User: My target is a DUF192 domain-containing protein from Methanosphaera, and my design is a 67-residue minibinder.

Target: MLQKKFNGLLYKQKYENRYYSTIHTFFMKVEIDIIYLDKKQQLQEITTLKPNKIHIPQKNNTRYIIELFPKTIKKYKIRQKTKLKIIKIT

Starting design: NPHFAYRVPAPGEEPATEPPGKRDVELEITNPDTGRRVRLRLPVPPTGSPPEEVAKLVAQAVPPEEN

Modelled complex:
């Protein structure tokens, strides 16, 4: 099996409903950075979720949830004006 | 100890029935100050994957960057 380096993960949502995009960190030992994108891949919300917490995004329009290792948002200076693009690897 | 948060599944969401595919994507980040671009590799777990299986998928390839 080919081993690959990963920096996080992406969930693709079937339904655009904020409650179906709820993220929790129960049983985690470290915080995680979370980015919510709409169907046009436009950044909607950024948060860092501490262990043993629940986060419900504020809008009902999430199509992609990106989880990134701690402090990735700070490392790459990701903010509301940052351009994010999902590129499919074939 | 999982390294990623768990998504709460939608009501009626079915577990994944297809084998895990090579569905990785790249997230391209453009720095708004400098215009520089970086790409991060992200696995895309199948819908309904158990949280521990997702954690195993990611843990194999992650170098520590916090040290």
């Amino acid at each position: 099996m080919l081993q690959k380096k990963f920096n996080g993960l992406l969930y693709k949502q079937k339904y655009e409903n904020r409650y179906y995009s709820t993220i929790h960190t129960f049983f985690m030992k470290v915080e995680i950075d979370i980015i919510y994108l709409d169907k046009k891949q436009q950044l909607q919300e950024i948060t860092t979720l501490k262990p043993n917490k629940i986060h419900i995004p504020q809008k009902n329009n999430t199509r992609y949830i990106i989880e990134l290792f701690p402090k990735t948002i700070k490392k790459y200076k990701i903010r509301q004006k940052t351009k994010l693009k999902i590129i499919k690897i074939t | 100890n999982p390294h990623f948060a768990y998504r709460v599944p939608a009501p009626g969401e079915e577990p994944a029935t297809e084998p895990p595919g090579k569905r990785d994507v790249e997230l391209e980040i453009t720095n708004p100050d400098t215009g520089r671009r970086v790409r991060l590799r992200l696995p895309v777990p199948p819908t309904g994957s158990p949280p521990e299986e997702v954690a195993k998928l990611v843990a194999q390839a992650v170098p520590p960057e916090e040290n």

How does the design sit on the target?

Advisor: Every structure and outcome here is a computed prediction, with no laboratory measurement behind it. The binder lays two strands alongside the target's. On the first, binder E26, E28 and T30 form backbone hydrogen bonds with target I87, K85 and K83, while binder V25, L27 and I29 cover a hydrophobic surface that includes target L10, I66, L84 and I86. On the second, binder R41 and P43 pair with the backbone of target N7 and L10, and binder L42 nestles against target L9, L10 and I66.

User: Binder P32, in the loop between those strands, rests on target K81 and T82. What's the verdict on P32W?

Advisor: Neutral. Predicted binding is about the same. Tryptophan keeps the contact with target K81 but loses T82, so its bulk seems to add little. The starting design stays as the template, the best design so far, on which each trial is built and judged.

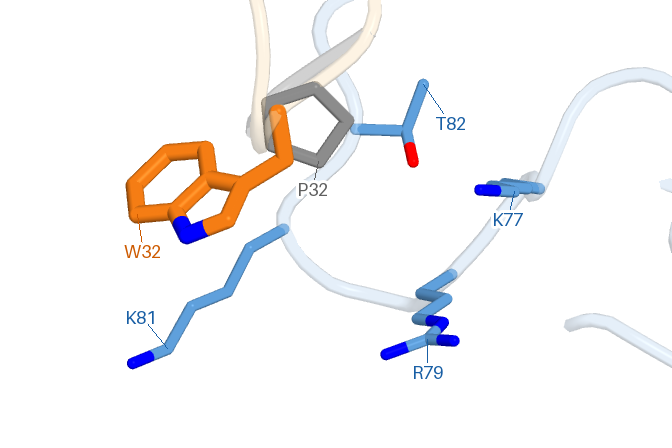
P32W beside target K77, R79, K81 and T82, with the old side chain gray, the new one orange and target residues blue. Throughout, dashed lines are the polar contacts of just the one model drawn; the text follows the consensus of the predictions, so the two can differ.

User: Binder F4 is in a loop and has no lasting contact with the target. Is F4E something I'd regret ordering?

Advisor: Not really; modelled binding is essentially unchanged. Glutamate finds no stable partner either, and the template keeps F4.

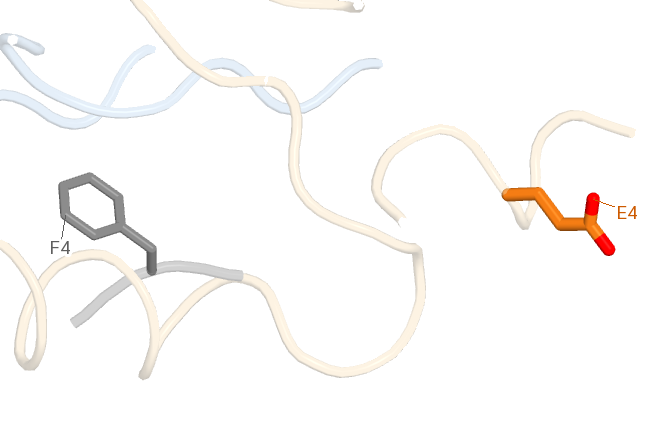
F4E, with the old binder overlaid on the new pose and no target residue near enough to draw.

User: Binder D24, on the first strand, touches target F6. For my report, what is the expected effect of D24I?

Advisor: It is expected to enhance binding. Isoleucine still meets target F6, and backbone hydrogen bonds form with target I89 and T90. Its beta-branched side chain suits a strand better than aspartate does, which probably helps extend the pairing. D24I joins the template.

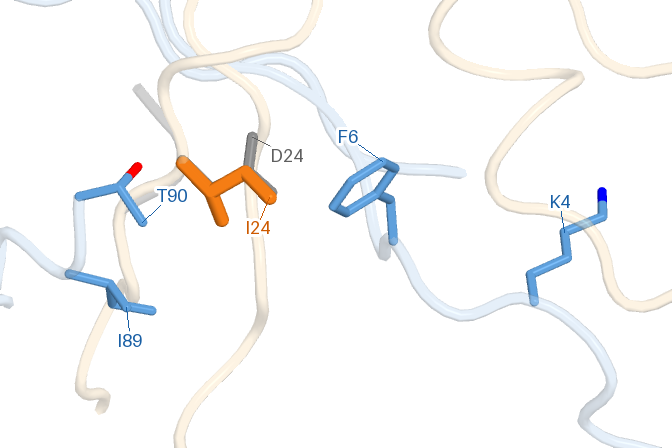
D24I with target K4, F6, I89 and T90.

User: On that strand, binder E26 pairs with target I87 and leans on I89. What's the verdict on E26I?

Advisor: Neutral, with similar predicted binding. Isoleucine keeps both interactions and adds packing against target I87, but binder R39 loses its contact with that residue. Gains and losses may cancel, and E26 stays.

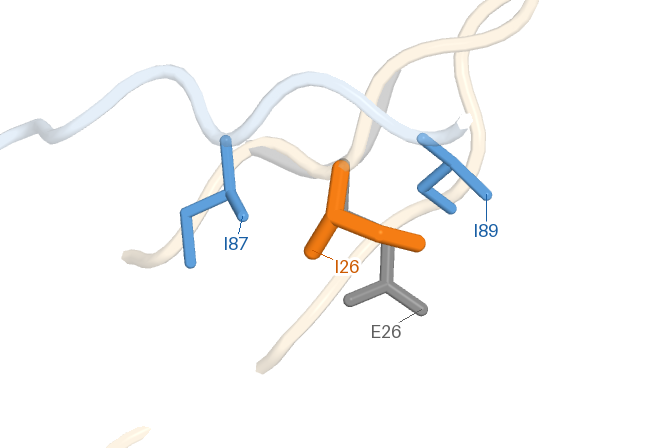
E26I with target I87 and I89.

User: Binder P43, on the second strand, touches target F6 and L9 and pairs with L10. Would I regret ordering P43R?

Advisor: Not really; computed binding holds level. Arginine preserves those contacts and adds a backbone hydrogen bond to target G8, while binder A61 loses target F6. An extra bond need not bring a net gain, and the template is unchanged.

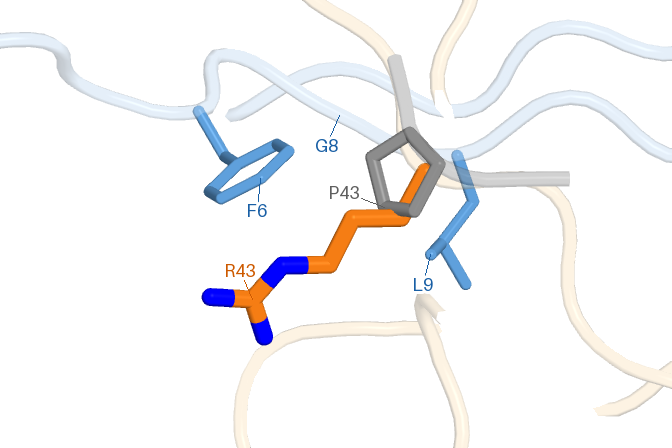
P43R with target F6, G8 and L9.

User: Binder N31 ends the first strand without a consistent target partner. What is the expected effect of N31D?

Advisor: It is expected to have no real effect. Aspartate makes a salt bridge with target R79, but binder D33 already pairs with that arginine, so a second acid may be redundant. N31 stays.

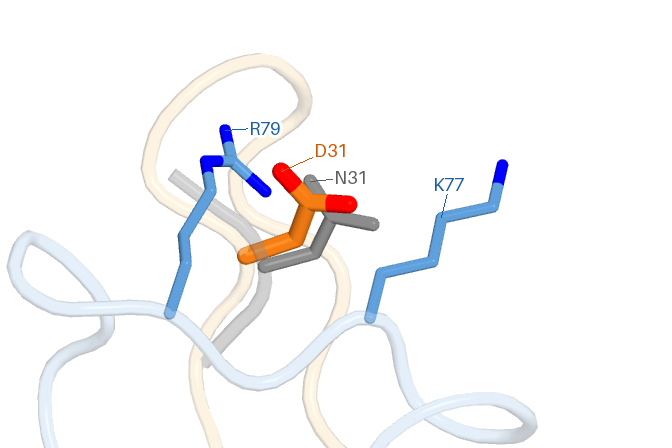
N31D with target K77 and R79.

User: In the template's first strand, V25 sits against target L10, I86 and K88. What's the verdict on V25D?

Advisor: Strongly unfavourable, with far weaker predicted binding. The variant cannot be placed reliably on the target, so its contacts are unknown. A likely cause is the cost of pulling a charge out of water and pressing it against hydrophobic side chains. V25 stays.

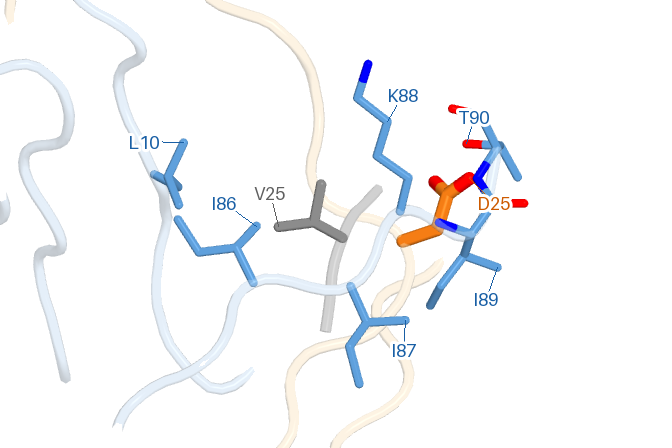
V25D overlaid on the earlier design's pose, with target L10, I86 and K88 among the residues drawn.

User: Binder E65, in the C-terminal tail, has no regular contact with the target. Is E65H an order I'd regret?

Advisor: Not really; predicted binding hardly moves. Histidine also fails to engage the target, which probably explains the indifference. The mutation is not kept.

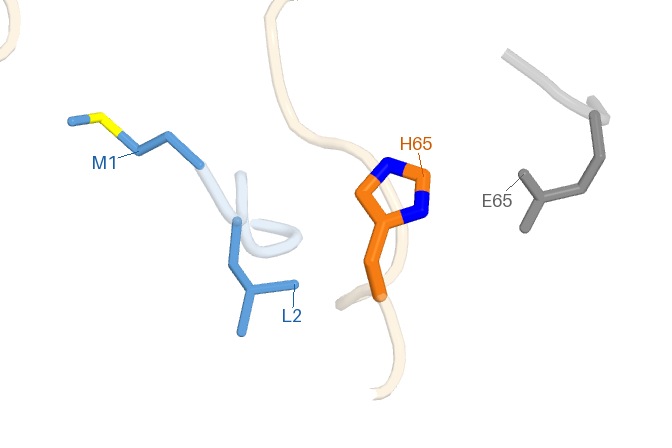
E65H near target M1 and L2, with the old binder overlaid on the new pose.

User: Binder R23, just before the first strand, lies near target K88, another positive charge. In short, what should I expect from R23E?

Advisor: It is expected to enhance binding. Glutamate forms a salt bridge with target K12, and neighbouring binder I24 gains packing against target I89. Replacing repulsion with attraction plausibly suits this lysine-bearing patch. The template becomes D24I+R23E.

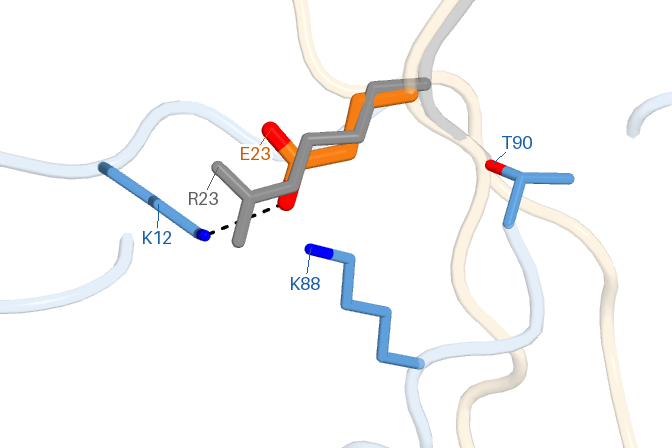
R23E with target K12, K88 and T90.

User: Binder P45, on the second strand, touches target Y11. What's the verdict on P45I?

Advisor: Favourable: predicted binding improves. Isoleucine lies against target L9 and Y11 and forms backbone hydrogen bonds with L10 and K12. Farther off, binder A5 and R7 gain hydrogen bonds to target Y11 and Y20. Proline has no backbone NH to donate, so replacing it with a strand-friendly residue of suitable size probably lets the pairing continue. P45I is carried forward.

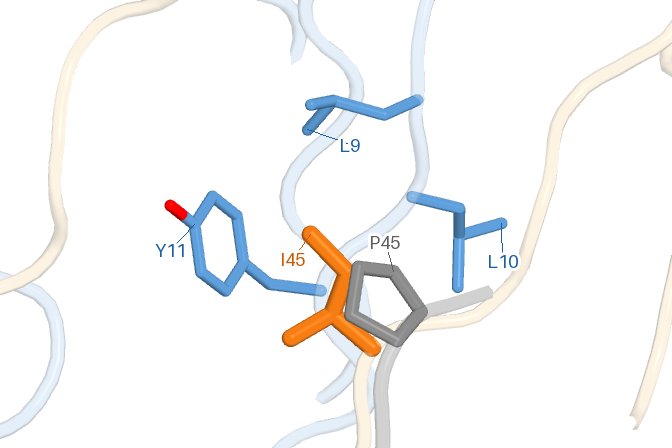
P45I with target L9, L10 and Y11.

User: With binder I45 now touching target L9 and Y11 and bonded to L10 and K12, would I regret ordering I45M?

Advisor: Probably; modelled binding gets worse. Methionine retains all of that and even adds packing against target L10, so the contacts don't explain the drop. Perhaps its flexible, unbranched chain steadies the strand less well. I45 stays.

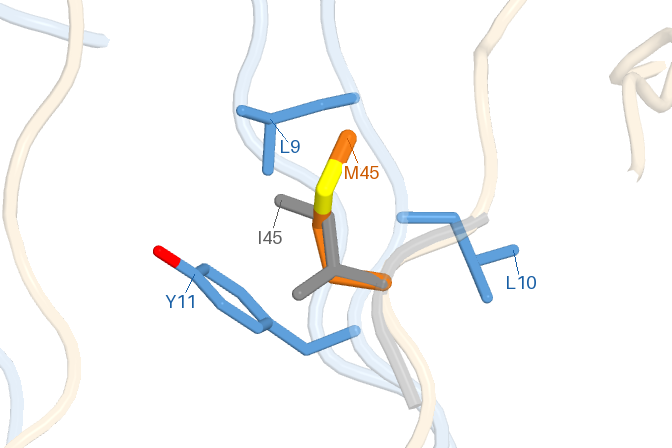
I45M with target L9, L10 and Y11.

User: Binder R39 reaches from the second strand to target I87. What is the expected effect of R39Y?

Advisor: No appreciable effect is expected. Tyrosine also touches target I87, suggesting that a ring and arginine's long stem serve about equally here. The template keeps R39.

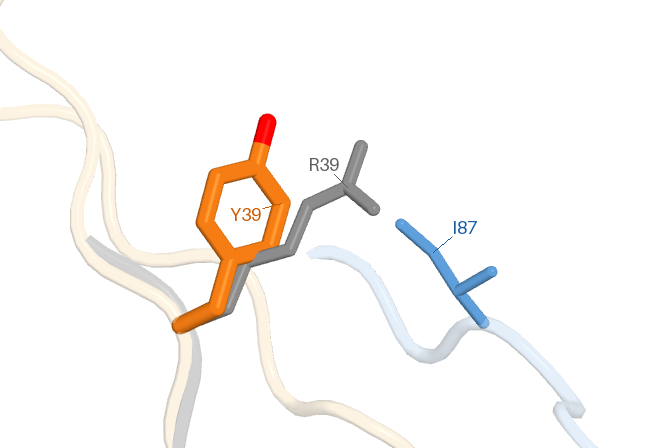
R39Y with target I87.

User: Binder P11, in the long N-terminal loop, only grazes target Y20. What's the verdict on P11A?

Advisor: Neutral. Computed binding is much the same. Alanine has no persistent target contact, but there was apparently little to lose. P11 stays.

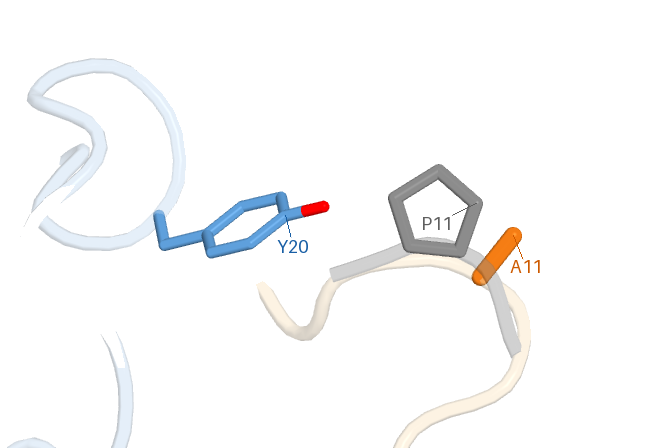
P11A with target Y20.

User: Binder Q60, on the helix, just brushes target K4. Is Q60K something I'd regret, binding-wise?

Advisor: Not really; predicted binding is about level. Lysine makes only glancing contact with target Q3, so the position seems peripheral. The template is unchanged.

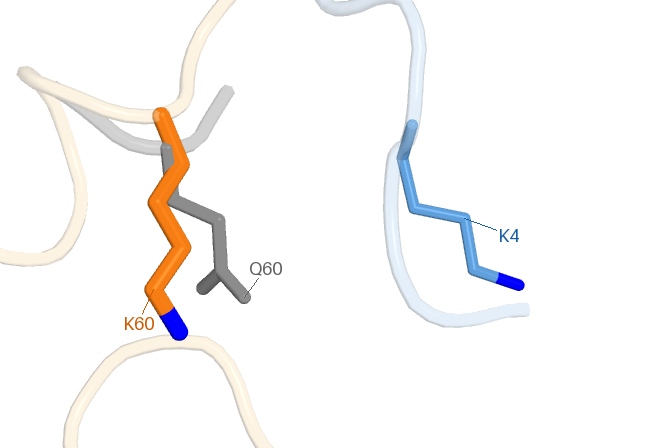
Q60K with target K4.

User: Back to binder I45, which meets target L9 and Y11 and pairs with L10 and K12. For my report, what is the expected effect of I45Y?

Advisor: It is expected to diminish binding greatly. Tyrosine still touches target L9 and Y11 and bonds to L10, but the backbone bond to K12 disappears. Binder T47 also loses its backbone pairing with target K12 and its contact with Y15. The large ring probably prises this end of the strand away. I45 stays.

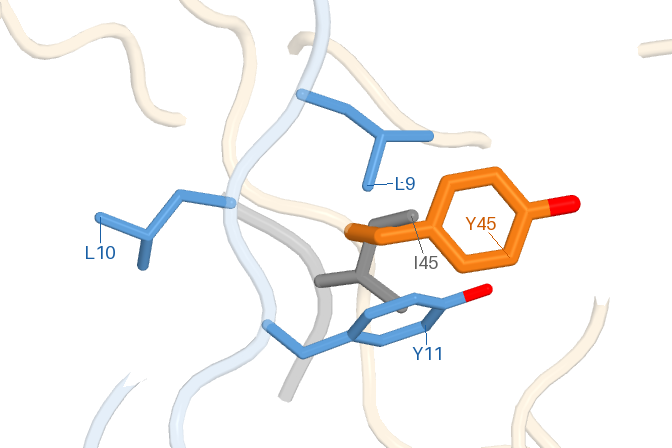
I45Y with target L9, L10 and Y11.

User: Binder E26 still pairs with target I87 and rests on I89. What's the verdict on E26F?

Advisor: Neutral, with no real shift in predicted binding. Phenylalanine keeps both interactions, while binder R39 again loses target I87. Since glutamate, isoleucine and phenylalanine fare alike, the backbone probably matters most here. E26 stays.

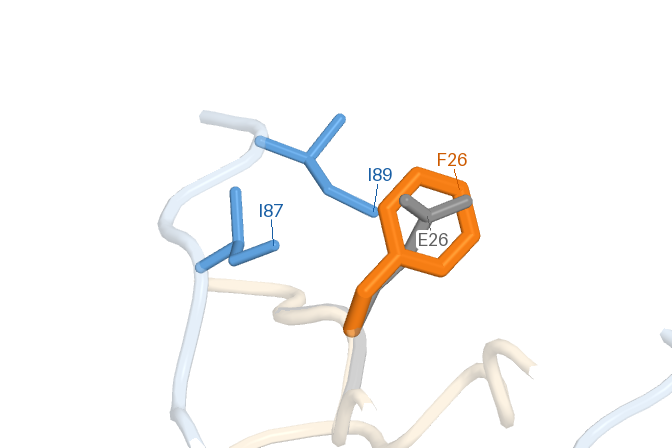
E26F with target I87 and I89.

User: Binder A5, in the N-terminal loop, hydrogen-bonds through its backbone to target Y11 and E67. Would I regret ordering A5Y?

Advisor: Probably; predicted binding weakens. Tyrosine lies against target I32 and E67, but both hydrogen bonds are gone. A small side chain likely lets the backbone come close enough to make them. The template keeps A5.

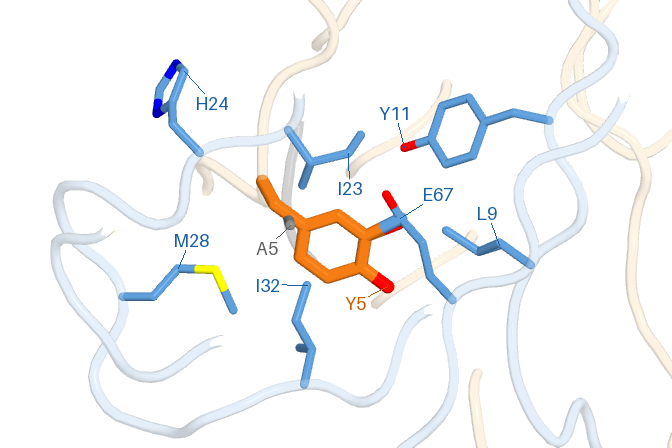
A5Y with target residues including Y11, I32 and E67.

User: In the current template, first-strand V25 touches target I86. What is the expected effect of V25L?

Advisor: It is expected to diminish binding. Leucine touches target I86 and K88, while binder E23 loses its packing against K88. The longer side chain may crowd that neighbour, and it lacks valine's beta branch, so being hydrophobic seems insufficient. V25 stays.

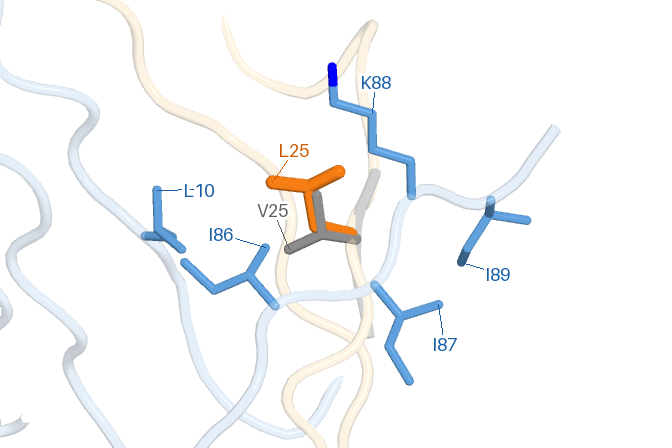
V25L with target L10, I86, I87, K88 and I89.

User: Which design comes out best overall?

Advisor: The template carrying R23E+D24I+P45I. It is predicted to bind far better than the starting design, and its interface is modelled with confidence.

Final design: NPHFAYRVPAPGEEPATEPPGKEIVELEITNPDTGRRVRLRLPVIPTGSPPEEVAKLVAQAVPPEEN

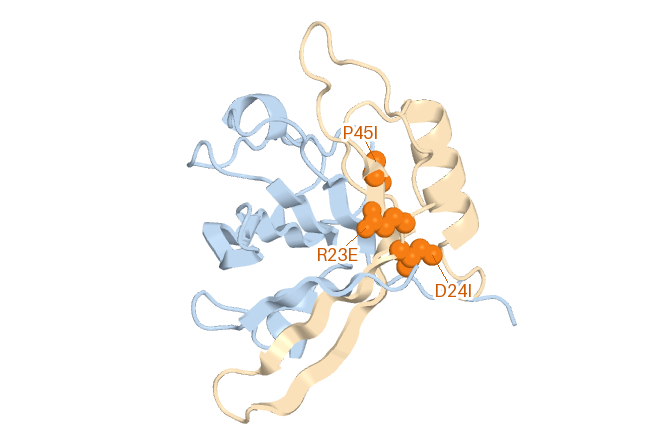
The whole final complex, with the target pale blue, the binder pale orange and side chains that differ from the start as orange spheres.

User: So what does this target want from a binder?

Advisor: The predictions favour extended backbone pairing along two stretches: binder positions 24 to 30 against target K83 to I89, and binder positions 41 to 47 against target N7 to K12. Binder V25, L27, I29 and L42 supply hydrophobic packing, though of these only V25 is varied here. The binder's N-terminal loop adds contacts around target Y11 and T22 to H24.

The favoured strand side chains at the sensitive binder positions are hydrophobic and beta-branched: isoleucine at 24, valine at 25 and isoleucine at 45. In the loops, the predictions prefer glutamate to arginine at binder position 23, near target K12 and K88, and small alanine to tyrosine at binder position 5.

They also argue against giving the binder aspartate at 24, leucine or especially aspartate at 25, and proline, methionine or especially tyrosine at 45. The mutations tried at binder positions 4, 11, 26, 31, 32, 39, 43, 60 and 65 leave predicted binding about the same, even where they add a contact.